# Nanobody substitutions against a helix-turn-helix protein from Bacillota

Target helix-turn-helix protein: MYTKRELTPFGVAVKKALIDRRMTQQELARRIGTSRQYLDLILFGQRAGTQYVTRIIKALDLRIEDNEKTA

Starting nanobody, numbered sequentially along the chain: QVQLVESGGGSVQAGGSLRLSCAASGRTSGLVQMAWFRQAPGKERENVAVILKLYDTTYYAESVKGRFTISRDNAKNTVYLQMNSLKPEDTAVYYCAAEDINGVSTSPDDEFAYWGQGTQVTVSS

The two are predicted to dock like this:
């Protein structure tokens, strides 16, 4: 079964961070208080997931330093 | 700690376009997402569009998809909502909202700690 969904740019960043930290998507979902399935919807842009964005950033220690270098 | 000021609202005929702006000031470096909401008379406030600071990832409500575009300029402190093909049902007060990574603890049940005062958009037939 093939699906035609794409990760959002945020979703790509999250997937890369999971690999770097050797953390599963299921483990991330548990840390932020949601299901693996709902987190998947967020990463593929099917849900905004606004209540979880900050939790994801904090859980993966994502930094926006690259976005600040041009200002 | 963050102040949001909307502008660009007004009256337009159906089929027209408007561009809303939301200027953020104060301690804006910690902002992680910004969004537009709207509230029509007698209705509940609804999310219209969201933009994440990381990689400018966007989300749109189904009712505006393909007609509205949320964007952020290189100045990093202003978010826009380009509204095309406007319909009378788009008439509402539009609010800008923002969430800060450091301010989340003050609003655990609400993902947006900061709100603007709103700007009126009226679309006539």
């Amino acid at each position: 079964m093939y699906t035609k969904r794409e990760l959002t740019p945020f979703g790509v960043a999250v997937k890369k961070a999971l690999i770097d930290r050797r953390m599963t998507q299921q483990e991330l979902a548990r840390r932020i208080g949601t299901s693996r399935q709902y987190l998947d919807l967020i990463l593929f842009g099917q849900r905004a997931g606004t209540q979880y964005v900050t939790r994801i950033i904090k859980a993966l220690d994502l930094r926006i330093e690259d976005n600040e270098k041009t200002a | 700690q963050v102040q949001l000021v909307e502008s660009g609202g007004g009256s337009v005929q159906a089929g027209g376009s408007l561009r809303l702006s939301c200027a953020a000031s104060g301690r804006t470096s910690g902002l992680v997402q910004m969004a537009w909401f709207r509230q029509a008379p007698g209705k509940e406030r609804e999310n219209v569009a969201v933009i994440l600071k990381l990689y400018d990832t966007t989300y749109y409500a189904e009712s505006v998809k393909g007609r509205f575009t949320i964007s952020r300029d290189n100045a990093k402190n202003t978010v826009y909502l380009q509204m095309n093909s406007l319909k009378p049902e788009d008439t509402a007060v539009y609010y800008c909202a923002a969430e800060d990574i450091n301010g989340v603890s003050t609003s655990p049940d609400d993902e947006f700690a900061y709100w603007g005062q709103g700007t009126q958009v009226t679309v006539s037939s």

Every structure and binding outcome here is a computational prediction, not a measurement.

## Y55G

Y55G leaves predicted binding about where it was. The CDR2 tyrosine rests against target P9 and A13, whereas glycine only grazes P9. Binder L54 picks up the A13 contact, which may offset the missing ring. The starting design remains the reference, the best design so far.

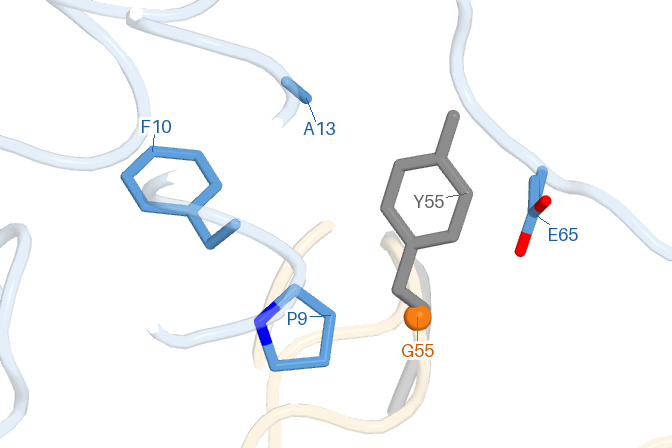
Y55G near target P9, F10 and A13, with the old side chain gray, the new one orange and target residues blue. Only one of the repeated predictions is pictured each time, with dashes for its possible hydrogen bonds; the text goes by what most predictions agree on, which may be fewer bonds.

## L54I+Y55G

L54I+Y55G seems to enhance predicted affinity greatly. In CDR2, isoleucine meets the same hydrophobic target residues as leucine: F10, I57 and L62. Binder K53 gains a hydrogen bond to the backbone of target I64, and binder I101 now leans on I64 too.

Since Y55G alone was neutral, the gain points to L54I, at least alongside glycine. Its branching near the backbone may seat the loop better. This mutant becomes the reference.

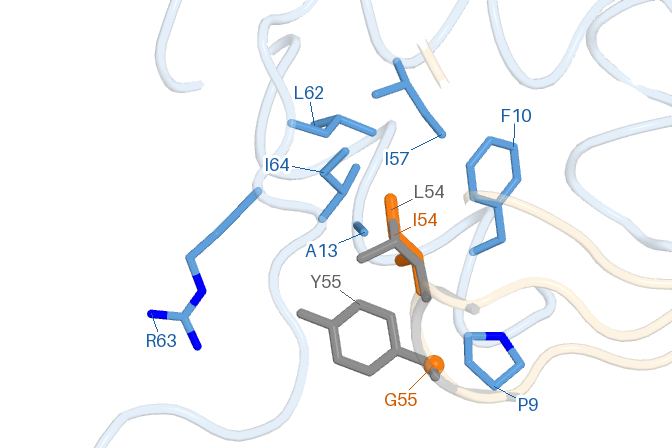
L54I+Y55G with target P9, F10, A13, I57, L62 and I64.

## V104T

For the V104T mutant, we'd expect stronger binding than the reference's. Neither valine nor the similarly shaped but polar threonine holds a steady target contact at this CDR3 position, so the contacts don't explain the gain. V104T is carried forward.

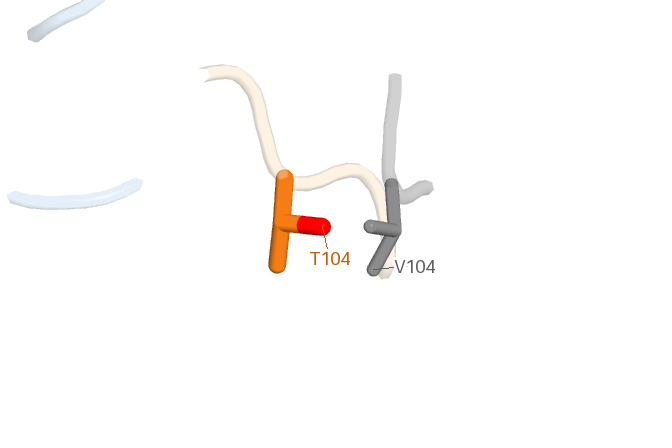
V104T, with no target residue close enough to draw.

## V50S

Given V50S, the model expects sharply diminished binding. The CDR2 valine sits against target T50, which the smaller, polar serine hardly reaches. The pose shifts, and binder Q33 loses contact with target V53. Valine's nonpolar bulk probably helps hold this region in register, and it stays.

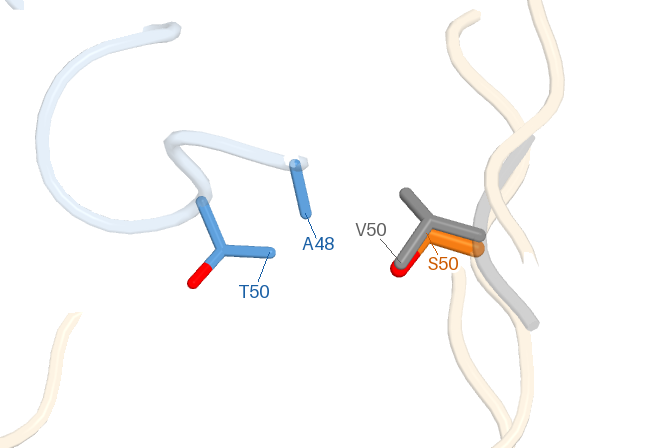
V50S beside target A48 and T50.

## N102L+F112W

The prediction places N102L+F112W below the reference. In CDR3, N102 brushes target K58, while leucine finds no steady partner. Tryptophan keeps phenylalanine's contact with target T50. Binder E99 gains a hydrogen bond to target T54, but binder K53 loses its bond to the target I64 backbone. Neither substitution can be blamed individually, and both are dropped.

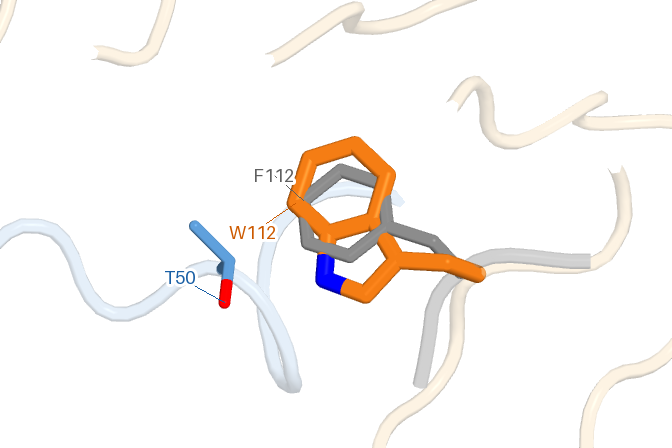
F112W next to target T50.

## L52I

For L52I, predicted binding moves neither up nor down appreciably. Both isomers lie against target F10 and V53, so this CDR2 site appears to accept either shape. Binder K53 loses its hydrogen bond to target I64 here too, so that loss is not always costly. The reference keeps leucine.

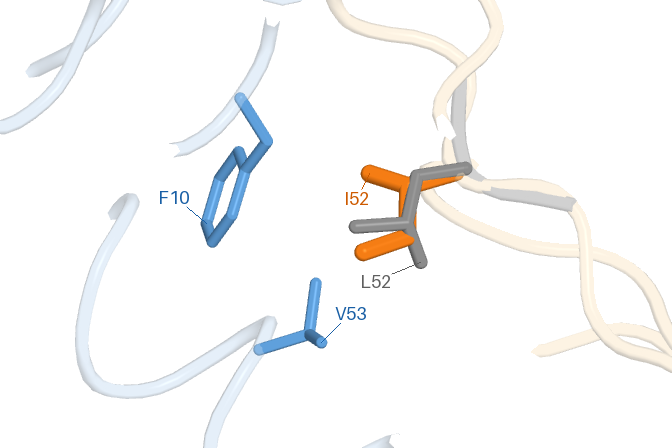
L52I against target F10 and V53.

## L52F+F112S

L52F+F112S seems to diminish predicted affinity severely. The model cannot place this mutant reliably, so there are no new contacts to read. In the reference, binder L52 touches target F10 and V53, and binder F112 covers target T50. Crowding at the first site or lost aromatic surface at the second could be responsible. Neither substitution is kept.

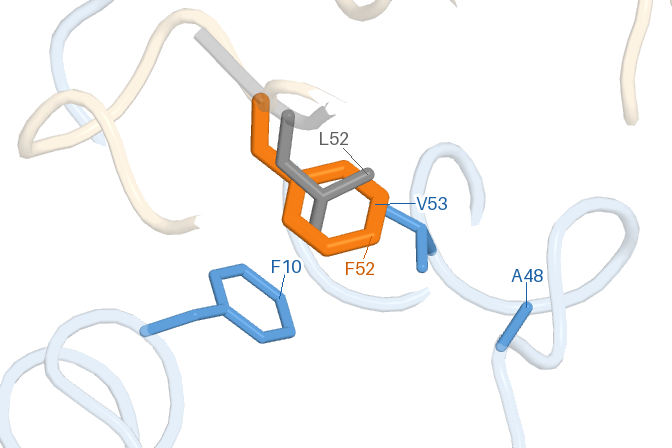
L52F with target F10, A48 and V53.

## K53M

We'd expect K53M to bind far more weakly than the reference. The CDR2 lysine lies along target I64, hydrogen-bonds to its backbone and forms a salt bridge with target D66. Methionine is similarly long but lacks the charged amine, and retains only a glancing contact with I64.

Binder T57 also loses target P9, although binder V32 gains target V53. Losing lysine's polar and packing contacts together is the likely cost, and lysine stays.

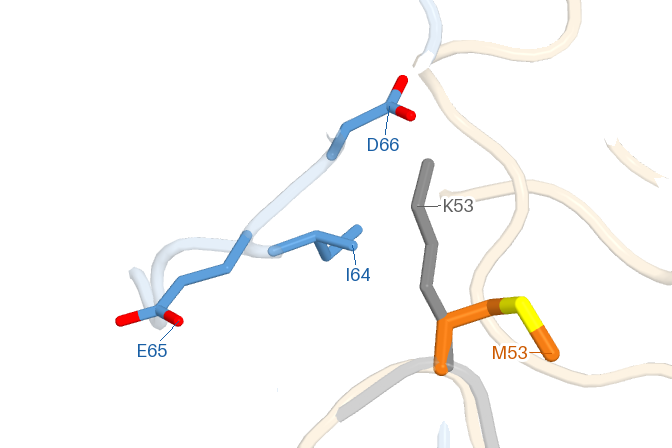
K53M near target I64, E65 and D66.

## D100S

Given D100S, the model expects essentially unaltered binding. Aspartate and serine both only skim target T54, suggesting that this CDR3 charge contributes little. Elsewhere, binder D56 comes close to target E68, pairing like charges with no evident net penalty. The reference is unchanged.

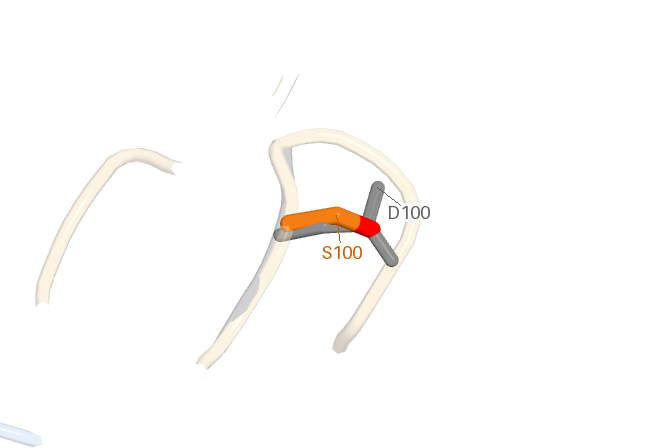
D100S, with no target residue near enough to show.

## A113G

The prediction puts A113G above the reference. This CDR3 position has no steady target contact before or after, but binder V32 gains contact with target V53, and binder E99 hydrogen-bonds to target T54. Glycine's backbone freedom may let the loops settle differently, although each contact has also appeared in a weaker mutant. A113G joins the reference.

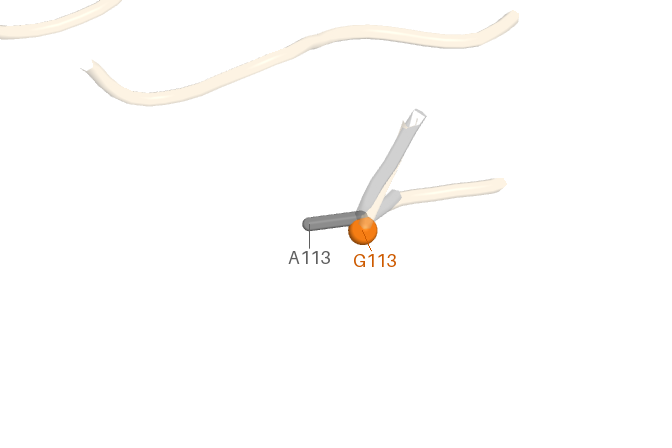
A113G, with no target residue within drawing range.

## K53N

With K53N, the predicted direction of binding is downward. Lysine's packing and hydrogen bond with target I64 give way to a backbone-to-backbone hydrogen bond with target E65. Binder T57 loses target P9, and binder I101 loses target I57. Asparagine is polar but short, and methionine was long but nonpolar, so this site probably wants both reach and a charged tip. Lysine is retained.

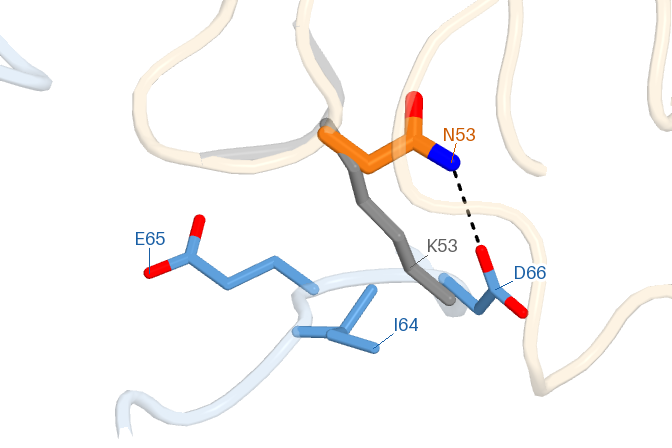
K53N beside target I64, E65 and D66.

## L52F+I101L

L52F+I101L seems to reduce predicted affinity. Phenylalanine keeps leucine's contacts with target F10 and V53, so a ring at binder position 52 can be compatible with a defined pose.

In CDR3, L101 retains target I57, K58 and I64 and adds T54, but loses the backbone hydrogen bond to K58. Binder K53's bond to target I64 also goes. The extra packing may not repay those losses, though the two substitutions cannot be separated. Both are discarded.

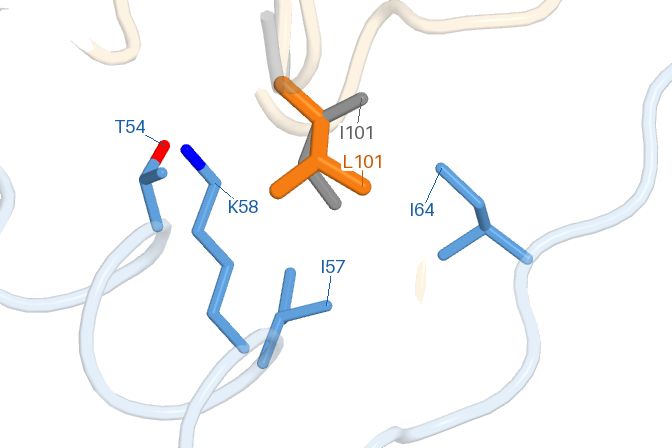
I101L among target T54, I57, K58 and I64.

## S29Q

For the S29Q mutant, we'd expect binding on par with the reference's. The CDR1 serine grazes target I64, and the longer glutamine also brushes target K69. Such light contacts at the rim apparently add little, and serine stays.

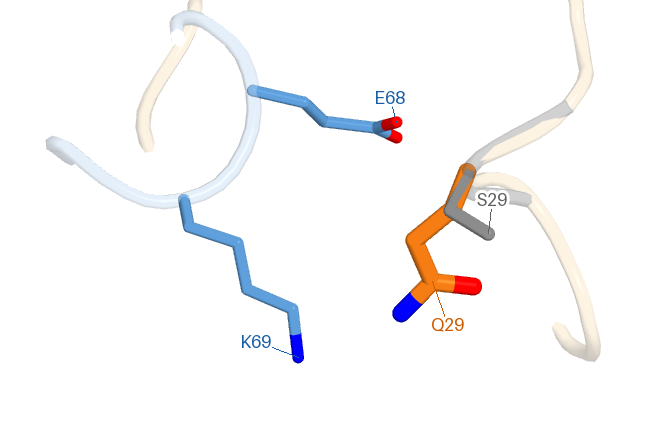
S29Q near target E68 and K69.

## Q33T

Given Q33T, the model expects much poorer binding and finds no dependable placement. The CDR1 glutamine hydrogen-bonds to the backbone of target T50 while nestling against T50 and V53. Threonine can also form hydrogen bonds, but is probably too short to do this job. The reference keeps glutamine.

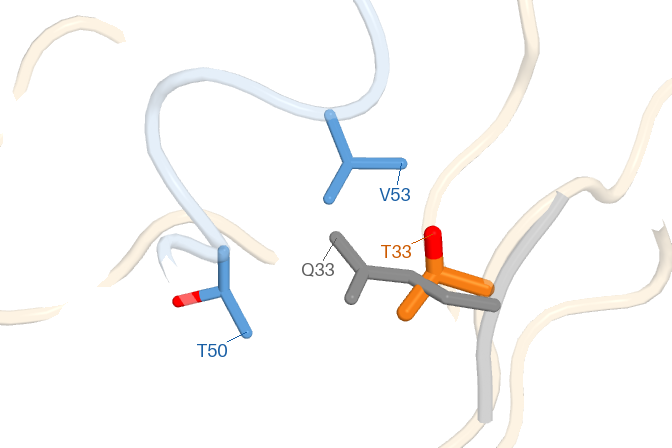
Q33T with target T50 and V53.

## Y59L+D100Q

The prediction places Y59L+D100Q far below the reference, with the complex left uncertain. In the reference, the CDR2 tyrosine lies against target loop residues R47 and A48, while binder D100 hardly meets target T54. Losing the broad ring is a plausible cause, since position 100 tolerated serine, but glutamine there is untested alone. Neither is adopted.

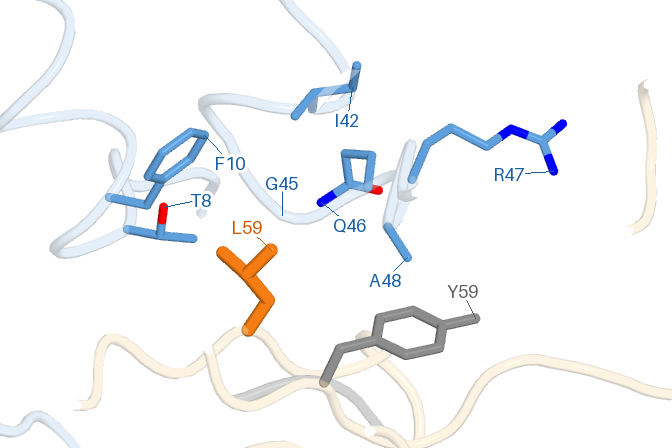
Y59L near target F10, Q46, R47 and A48.

## G30F+I54A

For G30F+I54A, predicted binding falls steeply, and no trustworthy pose emerges. Alanine removes most of the CDR2 side chain that meets target F10, I57 and L62. Phenylalanine adds bulk in CDR1, where glycine only skims target I64. A cavity, crowding or both could explain the result, and the reference stands.

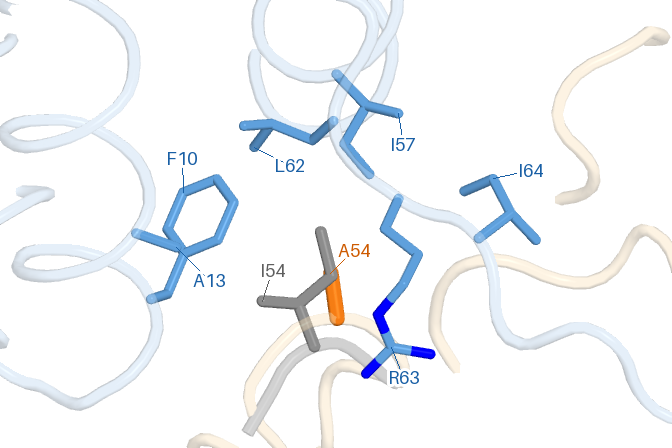
I54A with target F10, I57, L62 and I64.

## The best design and what the target wants

The best design is L54I+Y55G+V104T+A113G, with a confidently modelled interface and far better predicted binding than the start.

Final nanobody: QVQLVESGGGSVQAGGSLRLSCAASGRTSGLVQMAWFRQAPGKERENVAVILKIGDTTYYAESVKGRFTISRDNAKNTVYLQMNSLKPEDTAVYYCAAEDINGTSTSPDDEFGYWGQGTQVTVSS

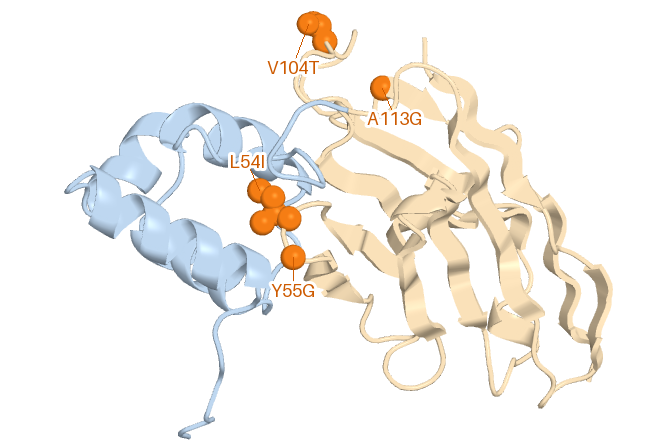
The final complex, with the target pale blue, the binder pale orange and side chains that differ from the start as orange spheres.

The predictions favor branched aliphatic side chains against the target's hydrophobic surface of F10, V53, I57, L62 and I64. On the binder, that means isoleucine at 54 and leucine or isoleucine at 52, supported by V32 and I101.

Around target T50, they favor the binder's V50 for nonpolar packing and Q33 for its reach to the target backbone, with F112 and the hydrogen-bonding E111 alongside. Binder K53 supplies a long, positive side chain at target I64. Completing the interface, binder T57 bonds to the target F10 backbone, binder E99 bonds to target T54, and binder Y59 covers target R47 and A48.

Away from the main contacts, the predictions favor T104 and G113 in the binder, and show little preference in single substitutions at 29, 55 and 100. They argue against shortening Q33, swapping V50 for a small polar residue or replacing K53 with a neutral one. Shrinking I54, removing the ring of Y59 or F112, and enlarging L52 also look risky, though those changes were only tested in pairs.